Student: The target is Antirepressor protein C-terminal domain-containing protein, from the Bacteroidota/Chlorobiota group.

Target sequence: MSIRTVEIERLQAIADREDLLPKELRSLGLVLVFDILYNAEAYTRNSEERGGFWGVHFSHRLRREADVKLYLHDYLATEERFFRNSRGASQSHHVYIITMKGFELLRRLKKEAGIE

Starting binder: SDFDFKLQLFKFLYKQLSPEDKKEVIEDVREQLKEFKEMDPNNEEEFRARGFDPVEYGKKYYELSEELEQ

Predicted complex (target, then binder):
């Protein structure tokens, strides 16, 4: 069992703790909120990453509803980011980035779960 | 690794999805796998320069797609 599997089990152990989430986010579930904030923090740190191409993330409709709710309550913001495609042309994407409010929530959830 | 953590978290969330949602997610993973298989050599060089091994990532995506289809 890898160390990352242990950390997922720790997150799962607190997944039903609705009191750890702000009330406006409780309907989303702790693990989904954690996933979105974790990935958004990674995007915020790397302004030159190709829009998540190098990572694993959901693009599922359920995640989209959750992204919007986190955005509406200021846990996420939007940013237009530019990258150069395989043909050398500049393209842009609107991406969700983490806010300070979102980062503080992510950090608290990491602490509660014992995840670095 | 950070990528390994993201894979485990992805799998955990996937297991909680409805059958219809699981099908959509599998199609997304297959599309990403296709992008790795069809990666332009120039993009591959850039990928490696950033410290990522596209062969390793493609292998992990393939294994993910097979596991999810179970």
């Amino acid at each position: 069992m890898s160390i990352r599997t242990v950390e997922i089990e720790r997150l799962q152990a607190i997944a039903d703790r609705e009191d750890l989430l702000p009330k406006e986010l409780r309907s989303l579930g702790l693990v989904l909120v954690f996933d979105i904030l974790y990935n958004a923090e990674a995007y915020t740190r790397n302004s030159e990453e190709r829009g998540g191409f190098w990572g694993v993330h959901f693009s599922h409709r359920l995640r989209r509803e959750a992204d919007v709710k986190l955005y509406l309550h200021d846990y996420l913001a939007t940013e237009e980011r530019f990258f150069r495609n395989s043909r050398g042309a500049s393209q842009s994407h609107h991406v969700y980035i983490i806010t300070m409010k979102g980062f503080e929530l992510l950090r608290r959830l990491k602490k509660e779960a014992g995840i670095e | 690794s950070d990528f390994d953590f993201k894979l485990q978290l992805f799998k955990f969330l996937y297991k909680q999805l409805s059958p219809e949602d699981k099908k959509e997610v599998i199609e997304d993973v297959r599309e990403q796998l296709k992008e790795f298989k069809e990666m332009d050599p120039n993009n591959e060089e850039e990928f490696r320069a950033r410290g990522f091994d596209p062969v390793e990532y493609g292998k992990k995506y393939y294994e993910l797609s097979e596991e999810l289809e179970q």

Tutor: All structures and outcomes here are computed predictions, not measurements.

Student: The first trial is F to K at position 10, in binder helix 1, where the ring lies against target V56, H57 and F58. Does that make a better or a worse binder?

Tutor: A worse one, by prediction, and the variant cannot be placed reliably on the target. A charged lysine is probably a poor replacement for a ring in this largely hydrophobic patch. The starting design remains the incumbent.

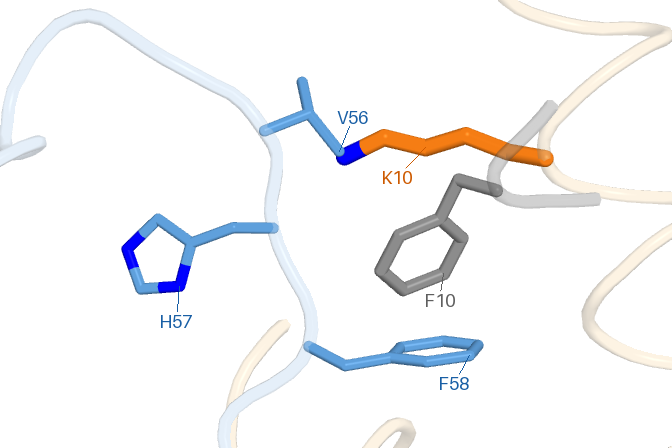
F to K at position 10, overlaid on the earlier pose beside target V56, H57 and F58, with the old side chain gray, the new one orange and target residues blue. Dashes in these pictures mark polar contacts in a single prediction; some don't hold up in repeat predictions, and the text doesn't count them.

Student: Next come K to M at position 6, Q to E at position 8 and F to Y at position 12. In the same order, the old residues touch target Y38; I8; and I8, Q12 and V31. Is binding better afterward, or not?

Tutor: Better, the prediction says, and this becomes the incumbent. Binder M6 keeps target Y38 and adds N39 and F53, E8 stays against I8, and Y12 retains Q12 and V31. Uncharged methionine may suit those aromatic neighbors, but no single substitution can take the credit.

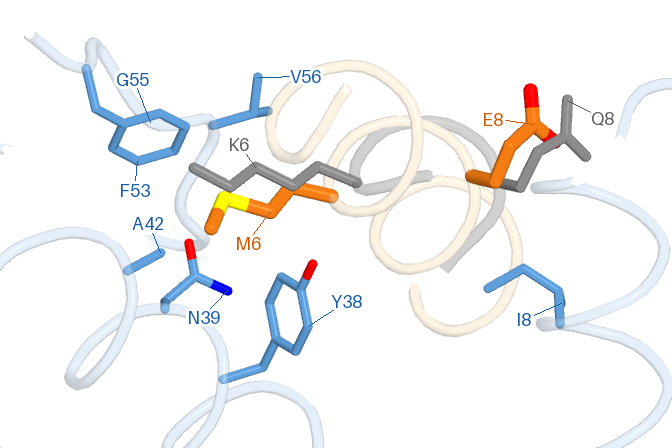
K to M at position 6 and Q to E at position 8, with target I8, Y38, N39 and F53 among the residues drawn.

Student: Binder F5 nestles among target R4, E7, I8, F34 and Y38. Estimate whether F to Y at position 5 improves, impairs or maintains binding.

Tutor: It likely impairs it, and no dependable pose emerges. The added hydroxyl may find neither room nor a hydrogen-bond partner there. F5 stays.

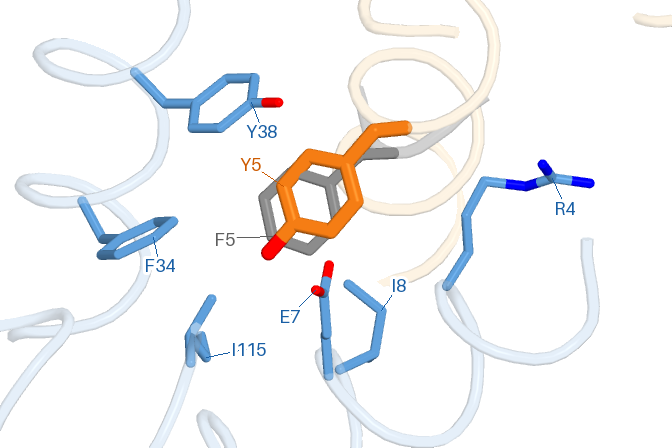
F to Y at position 5, amid target R4, E7, I8, F34, Y38 and I115.

Student: Binder E27, in helix 2, has no lasting contact with the target. Does E to Q at position 27 render the binder less effective?

Tutor: No, it is predicted to be about equally effective. Q27 also stays clear of the target, which may be why the charge matters little. Binder L7 and F10 lose contacts around target V56 at no evident cost. The incumbent stands.

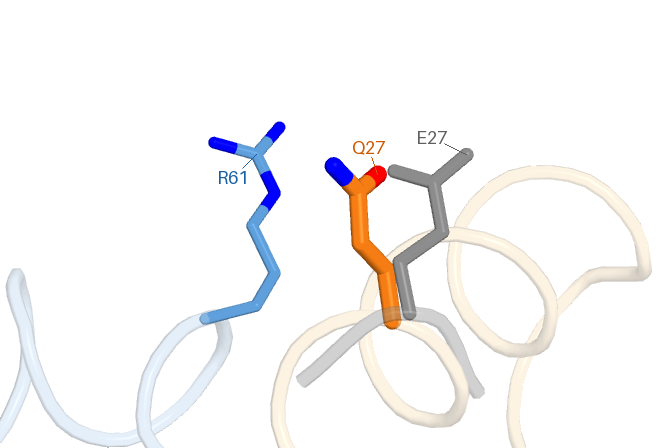
E to Q at position 27, shown with target R61.

Student: Now F to L at position 5, replacing the ring among target R4, E7, I8, F34 and Y38. My claim is that variant and incumbent bind about equally. True or false?

Tutor: False; the variant is predicted to bind better and takes over. L5 touches only target R4 and Y38, but the binder repositions, bringing its E8 against target R4 and its Y12 against I8. Given the tyrosine result, I infer that a smaller nonpolar residue lets helix 1 settle more comfortably, even though some contacts elsewhere disappear.

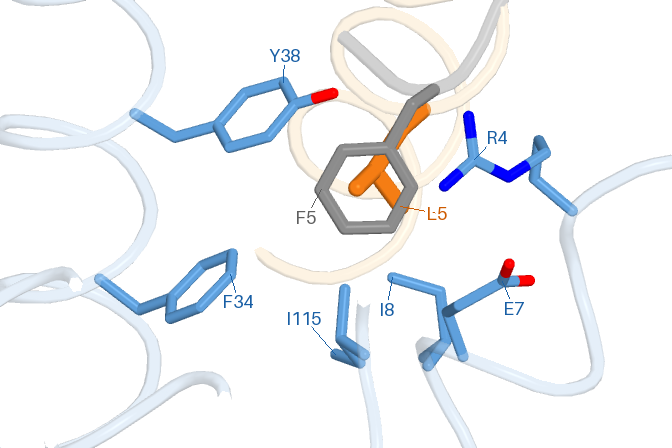
F to L at position 5, with target R4, E7, I8, F34, Y38 and I115.

Student: Binder A49, in helix 3, makes no consistent target contact. Would A to V at position 49 give a better or a worse binder?

Tutor: A better binder in the model, so V49 is carried forward. The binder shifts, and the valine meets R81, F83 and H93 on the target's strands while its backbone hydrogen-bonds to Y43. Binder E24 also gains a salt bridge to target R61, and N43 a hydrogen bond to the R84 backbone. The branched side chain plausibly fills space that alanine cannot reach.

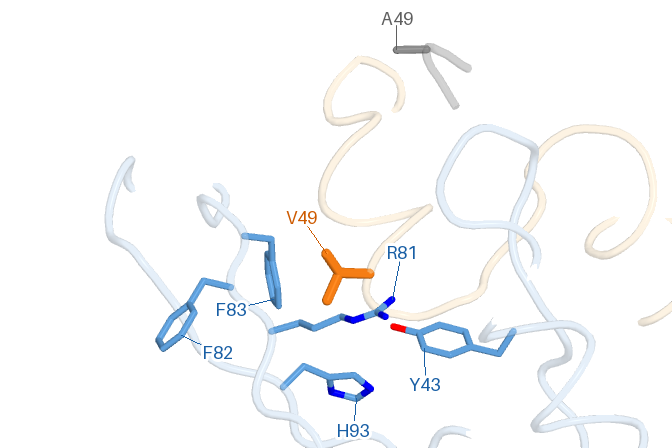
A to V at position 49, with the old binder overlaid on the new pose near target Y43, R81, F82, F83 and H93.

Student: This trial pairs L to F at position 7 with E to A at position 46. Binder L7 has no regular partner, while E46 rests against target F83. Is binding better, or not?

Tutor: Not better; it is predicted to be worse. F7 finds no partner either, and A46 only grazes target R84. Binder E45 loses its hold on target F83 and R84, and V49 loses R81. Shortening residue 46 may loosen helix 3, though F7 could contribute. Neither is kept.

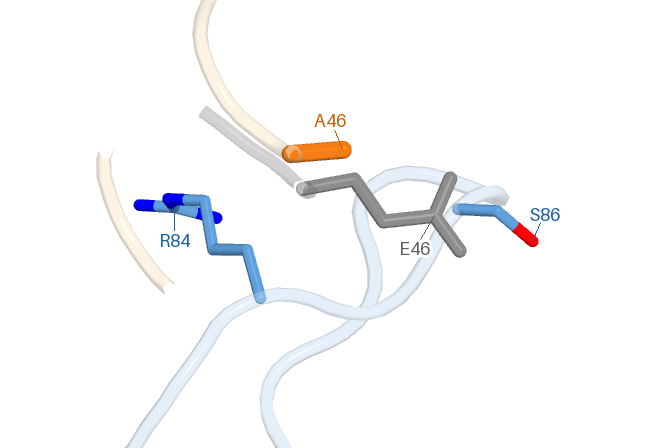
E to A at position 46, with the old binder overlaid on the new pose beside target R84 and S86.

Student: Consider E to R at position 8, Y to F at position 12 and Y to F at position 57. Binder E8 touches target R4, T5 and I8; Y12 touches I8, Q12 and V31; Y57 has no stable contact. Do these improve, impair or maintain binding?

Tutor: They likely impair it severely, leaving no trustworthy pose. An arginine beside target R4 could be repelled, and both tyrosines lose their hydroxyls, but these effects cannot be separated here. The incumbent stays.

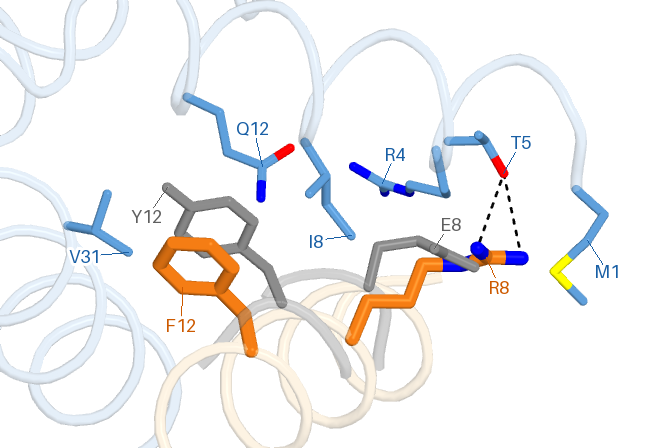
E to R at position 8 and Y to F at position 12, with target R4, T5, I8, Q12 and V31 among the residues drawn.

Student: In the binder's loops, N43 hydrogen-bonds to the target's R84 backbone, and G51 brushes target Y43 and W54. Do N to D at position 43 and G to E at position 51 render it less effective?

Tutor: Yes, less effective by prediction, and both are dropped. D43 loses the bond, E51 lands near the similarly charged target E49, and the binder moves, pulling its E45 and E46 off target F83. Either the missing amide or charge repulsion could be responsible.

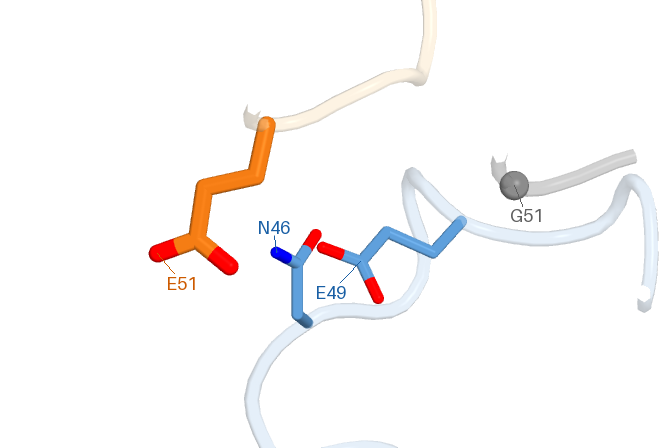
G to E at position 51, with the old binder overlaid on the new pose near target N46 and E49.

Student: Binder L13 lies against target V31, L32 and D35. Claim: L to V at position 13 leaves binding about equal to the incumbent's. True or false?

Tutor: False; the variant is expected to bind worse. V13 reaches only target L32, and binder L17 loses target L62. Valine is probably too short for this surface, and it is also less suited to a helix. L13 remains.

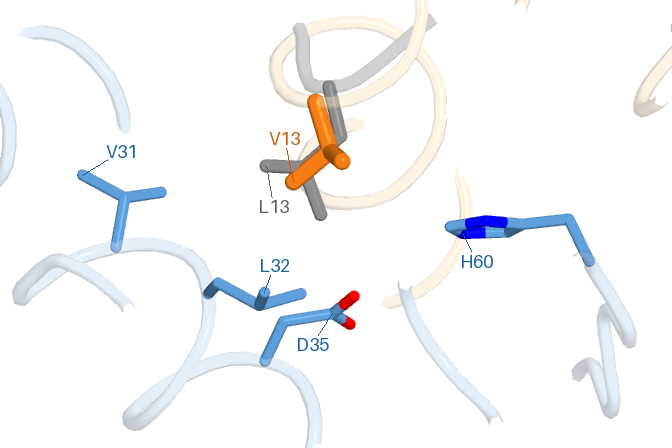
L to V at position 13, with target V31, L32, D35 and H60.

Student: How would you assess D to P at position 53 together with Y to F at position 61? Binder D53, in a loop, has no persistent contact, and Y61, in helix 4, just skims target F58.

Tutor: The prediction is a better binder, and it becomes the incumbent. P53 lightly touches target R50 and G52, F61 settles against target F53, and binder V49 adds target F82. Proline may stiffen the loop, and phenylalanine may favor the aromatic contact, but their shares are unknown.

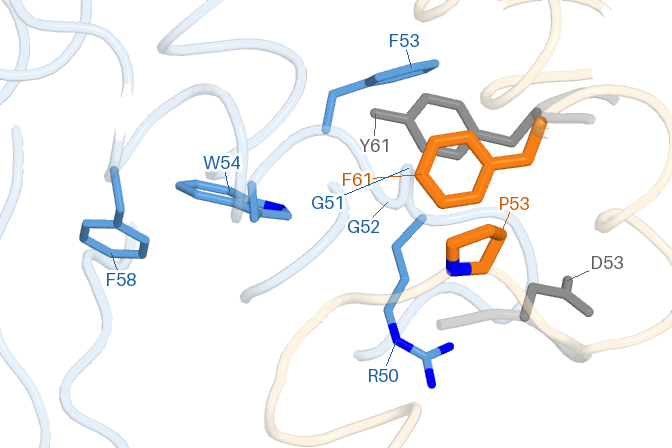
D to P at position 53 and Y to F at position 61, with target R50, G52, F53 and F58 among the residues drawn.

Student: Binder Y12 still touches target I8, Q12 and V31. Is binding better after Y to F at position 12 alone, or not?

Tutor: No, it is modelled as worse, so Y12 stays. F12 touches the same residues, so the contacts do not explain the drop. The result does isolate the hydroxyl as useful in this design, perhaps because it suits the polar surroundings of target Q12.

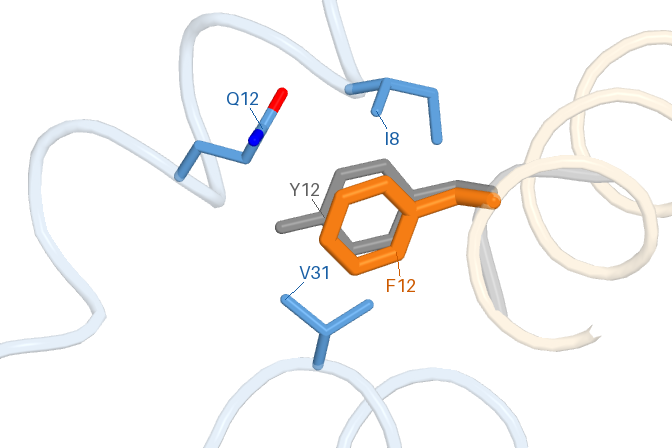
Y to F at position 12, beside target I8, Q12 and V31.

Student: Binder I26, in helix 2, does not engage the target. What is your estimate for I to R at position 26: improved, impaired or maintained binding?

Tutor: Likely maintained. R26 does not engage it either, which probably explains the tolerance. Binder Q32 gains a hydrogen bond to the target's H57 backbone, while D21 loses its salt bridge to R61. The incumbent is unchanged.

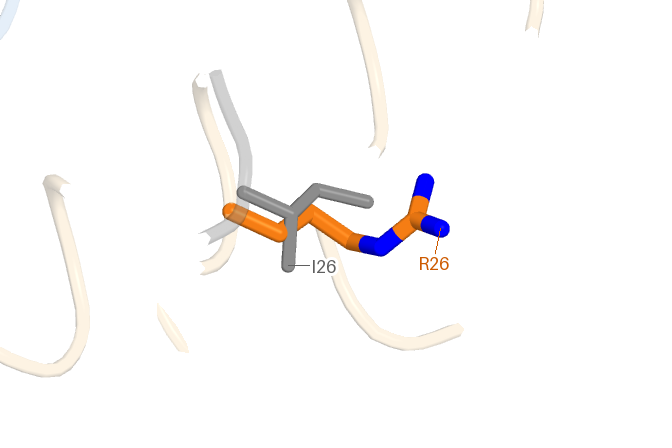
I to R at position 26, with no target residue near enough to draw.

Student: Take R to H at position 48, Y to N at position 57 and S to A at position 65. Binder R48 touches target N46 and R50, with a backbone hydrogen bond to the latter; Y57 hydrogen-bonds to target E49; S65 has no steady partner. Is the variant less effective?

Tutor: Yes, it is predicted to be, and none is kept. H48 touches target E49 and R50 and bonds to the E49 backbone, but gives up N46. Neither N57 nor A65 holds a contact. Losing the tyrosine's bond or the arginine's reach could explain it, though neither is tested alone.

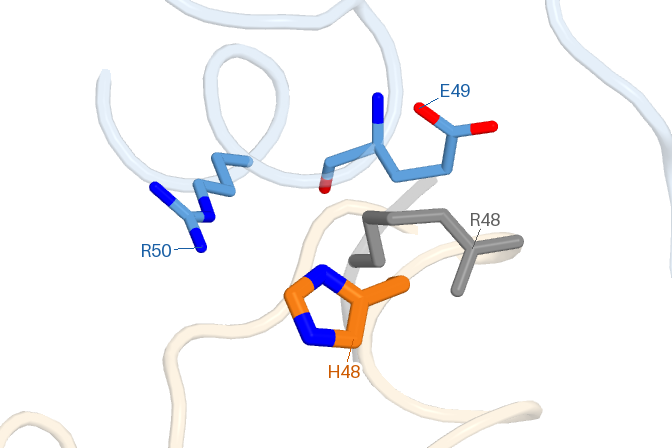
R to H at position 48, with the old binder overlaid on the new pose beside target E49 and R50.

Student: Binder V29, in helix 2, lacks a consistent target contact. Claim: with V to L at position 29, variant and incumbent bind about equally. True or false?

Tutor: True, about equally in the prediction. The longer L29 reaches target W54, as does binder F10, yet these additions bring no clear benefit. The incumbent keeps V29.

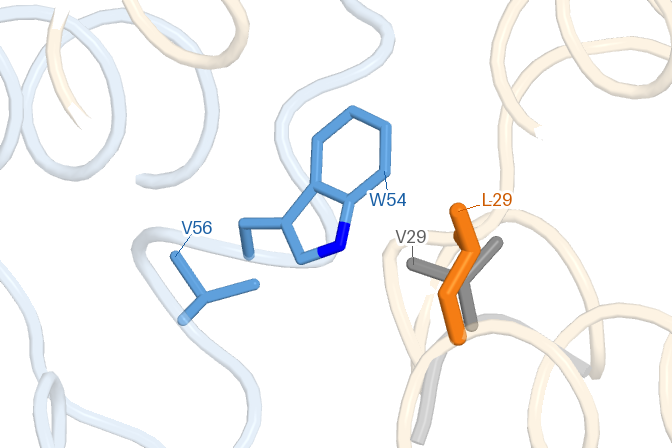
V to L at position 29, near target W54 and V56.

Student: Binder E46 rests against target F83. Does E to R at position 46 make a better or a worse binder?

Tutor: A far worse one, by prediction, so E46 stays. The binder shifts, and R46 only brushes target E49 and R50. Binder N43 and E45 lose their bonds to the target's R84 backbone, and E45 leaves F83. The alanine variant loses those E45 contacts too, suggesting that glutamate helps seat helix 3. Positive charge may be especially unwelcome near target R81 and R84.

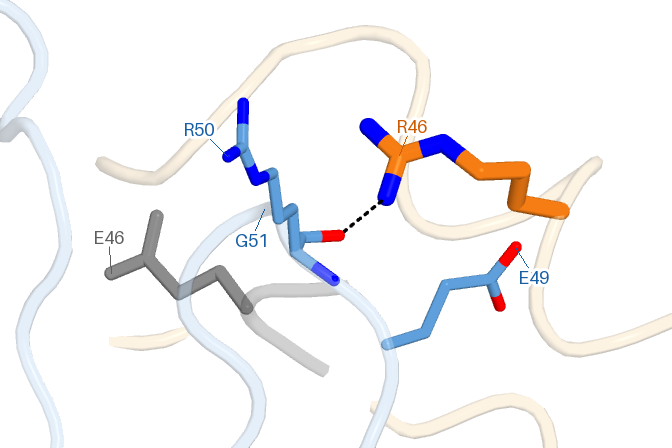
E to R at position 46, with the old binder overlaid on the new pose near target E49, R50 and G51.

Student: Which design is best overall?

Tutor: The incumbent carrying L5, M6, E8, Y12, V49, P53 and F61. It is predicted to bind far better than the start, with a confidently modelled interface.

Final binder: SDFDLMLELFKYLYKQLSPEDKKEVIEDVREQLKEFKEMDPNNEEEFRVRGFPPVEYGKKFYELSEELEQ

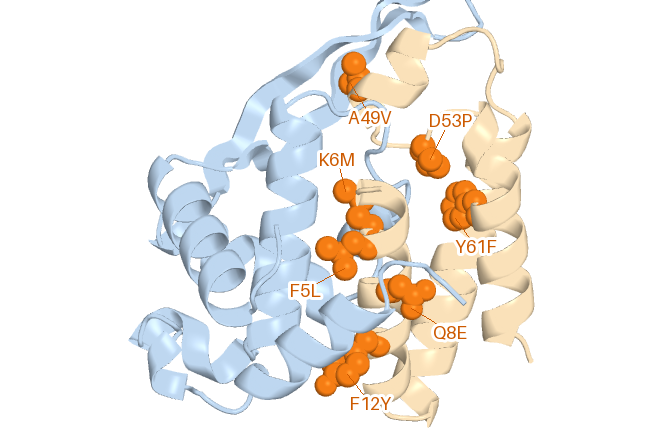
The whole final complex, with the target pale blue, the binder pale orange and side chains that differ from the start as orange spheres.

Student: What does this target want from a binder?

Tutor: Along binder helix 1, the predictions favor leucine at 5 against target R4 and Y38, tyrosine at 12 near Q12, and leucine's reach at 13 toward V31, L32 and D35. Binder M6 and E8 fit too, though their benefit is not isolated.

Against the target's strands, they favor valine at binder position 49 and glutamate at 46, with binder N43 and E45 bonding to the R84 backbone. Binder R48 and Y57 hold the target loop around E49, and F61, which arrives together with P53, meets target F53. Binder positions 26, 27 and 29 tolerate the substitutions tried.

The predictions disfavor tyrosine at 5, lysine at 10, phenylalanine at 12, valine at 13 and especially arginine at 46. Less certainly, since the evidence comes from combined substitutions, they caution against placing positive charge beside target R4 or negative charge at binder position 51, near target E49.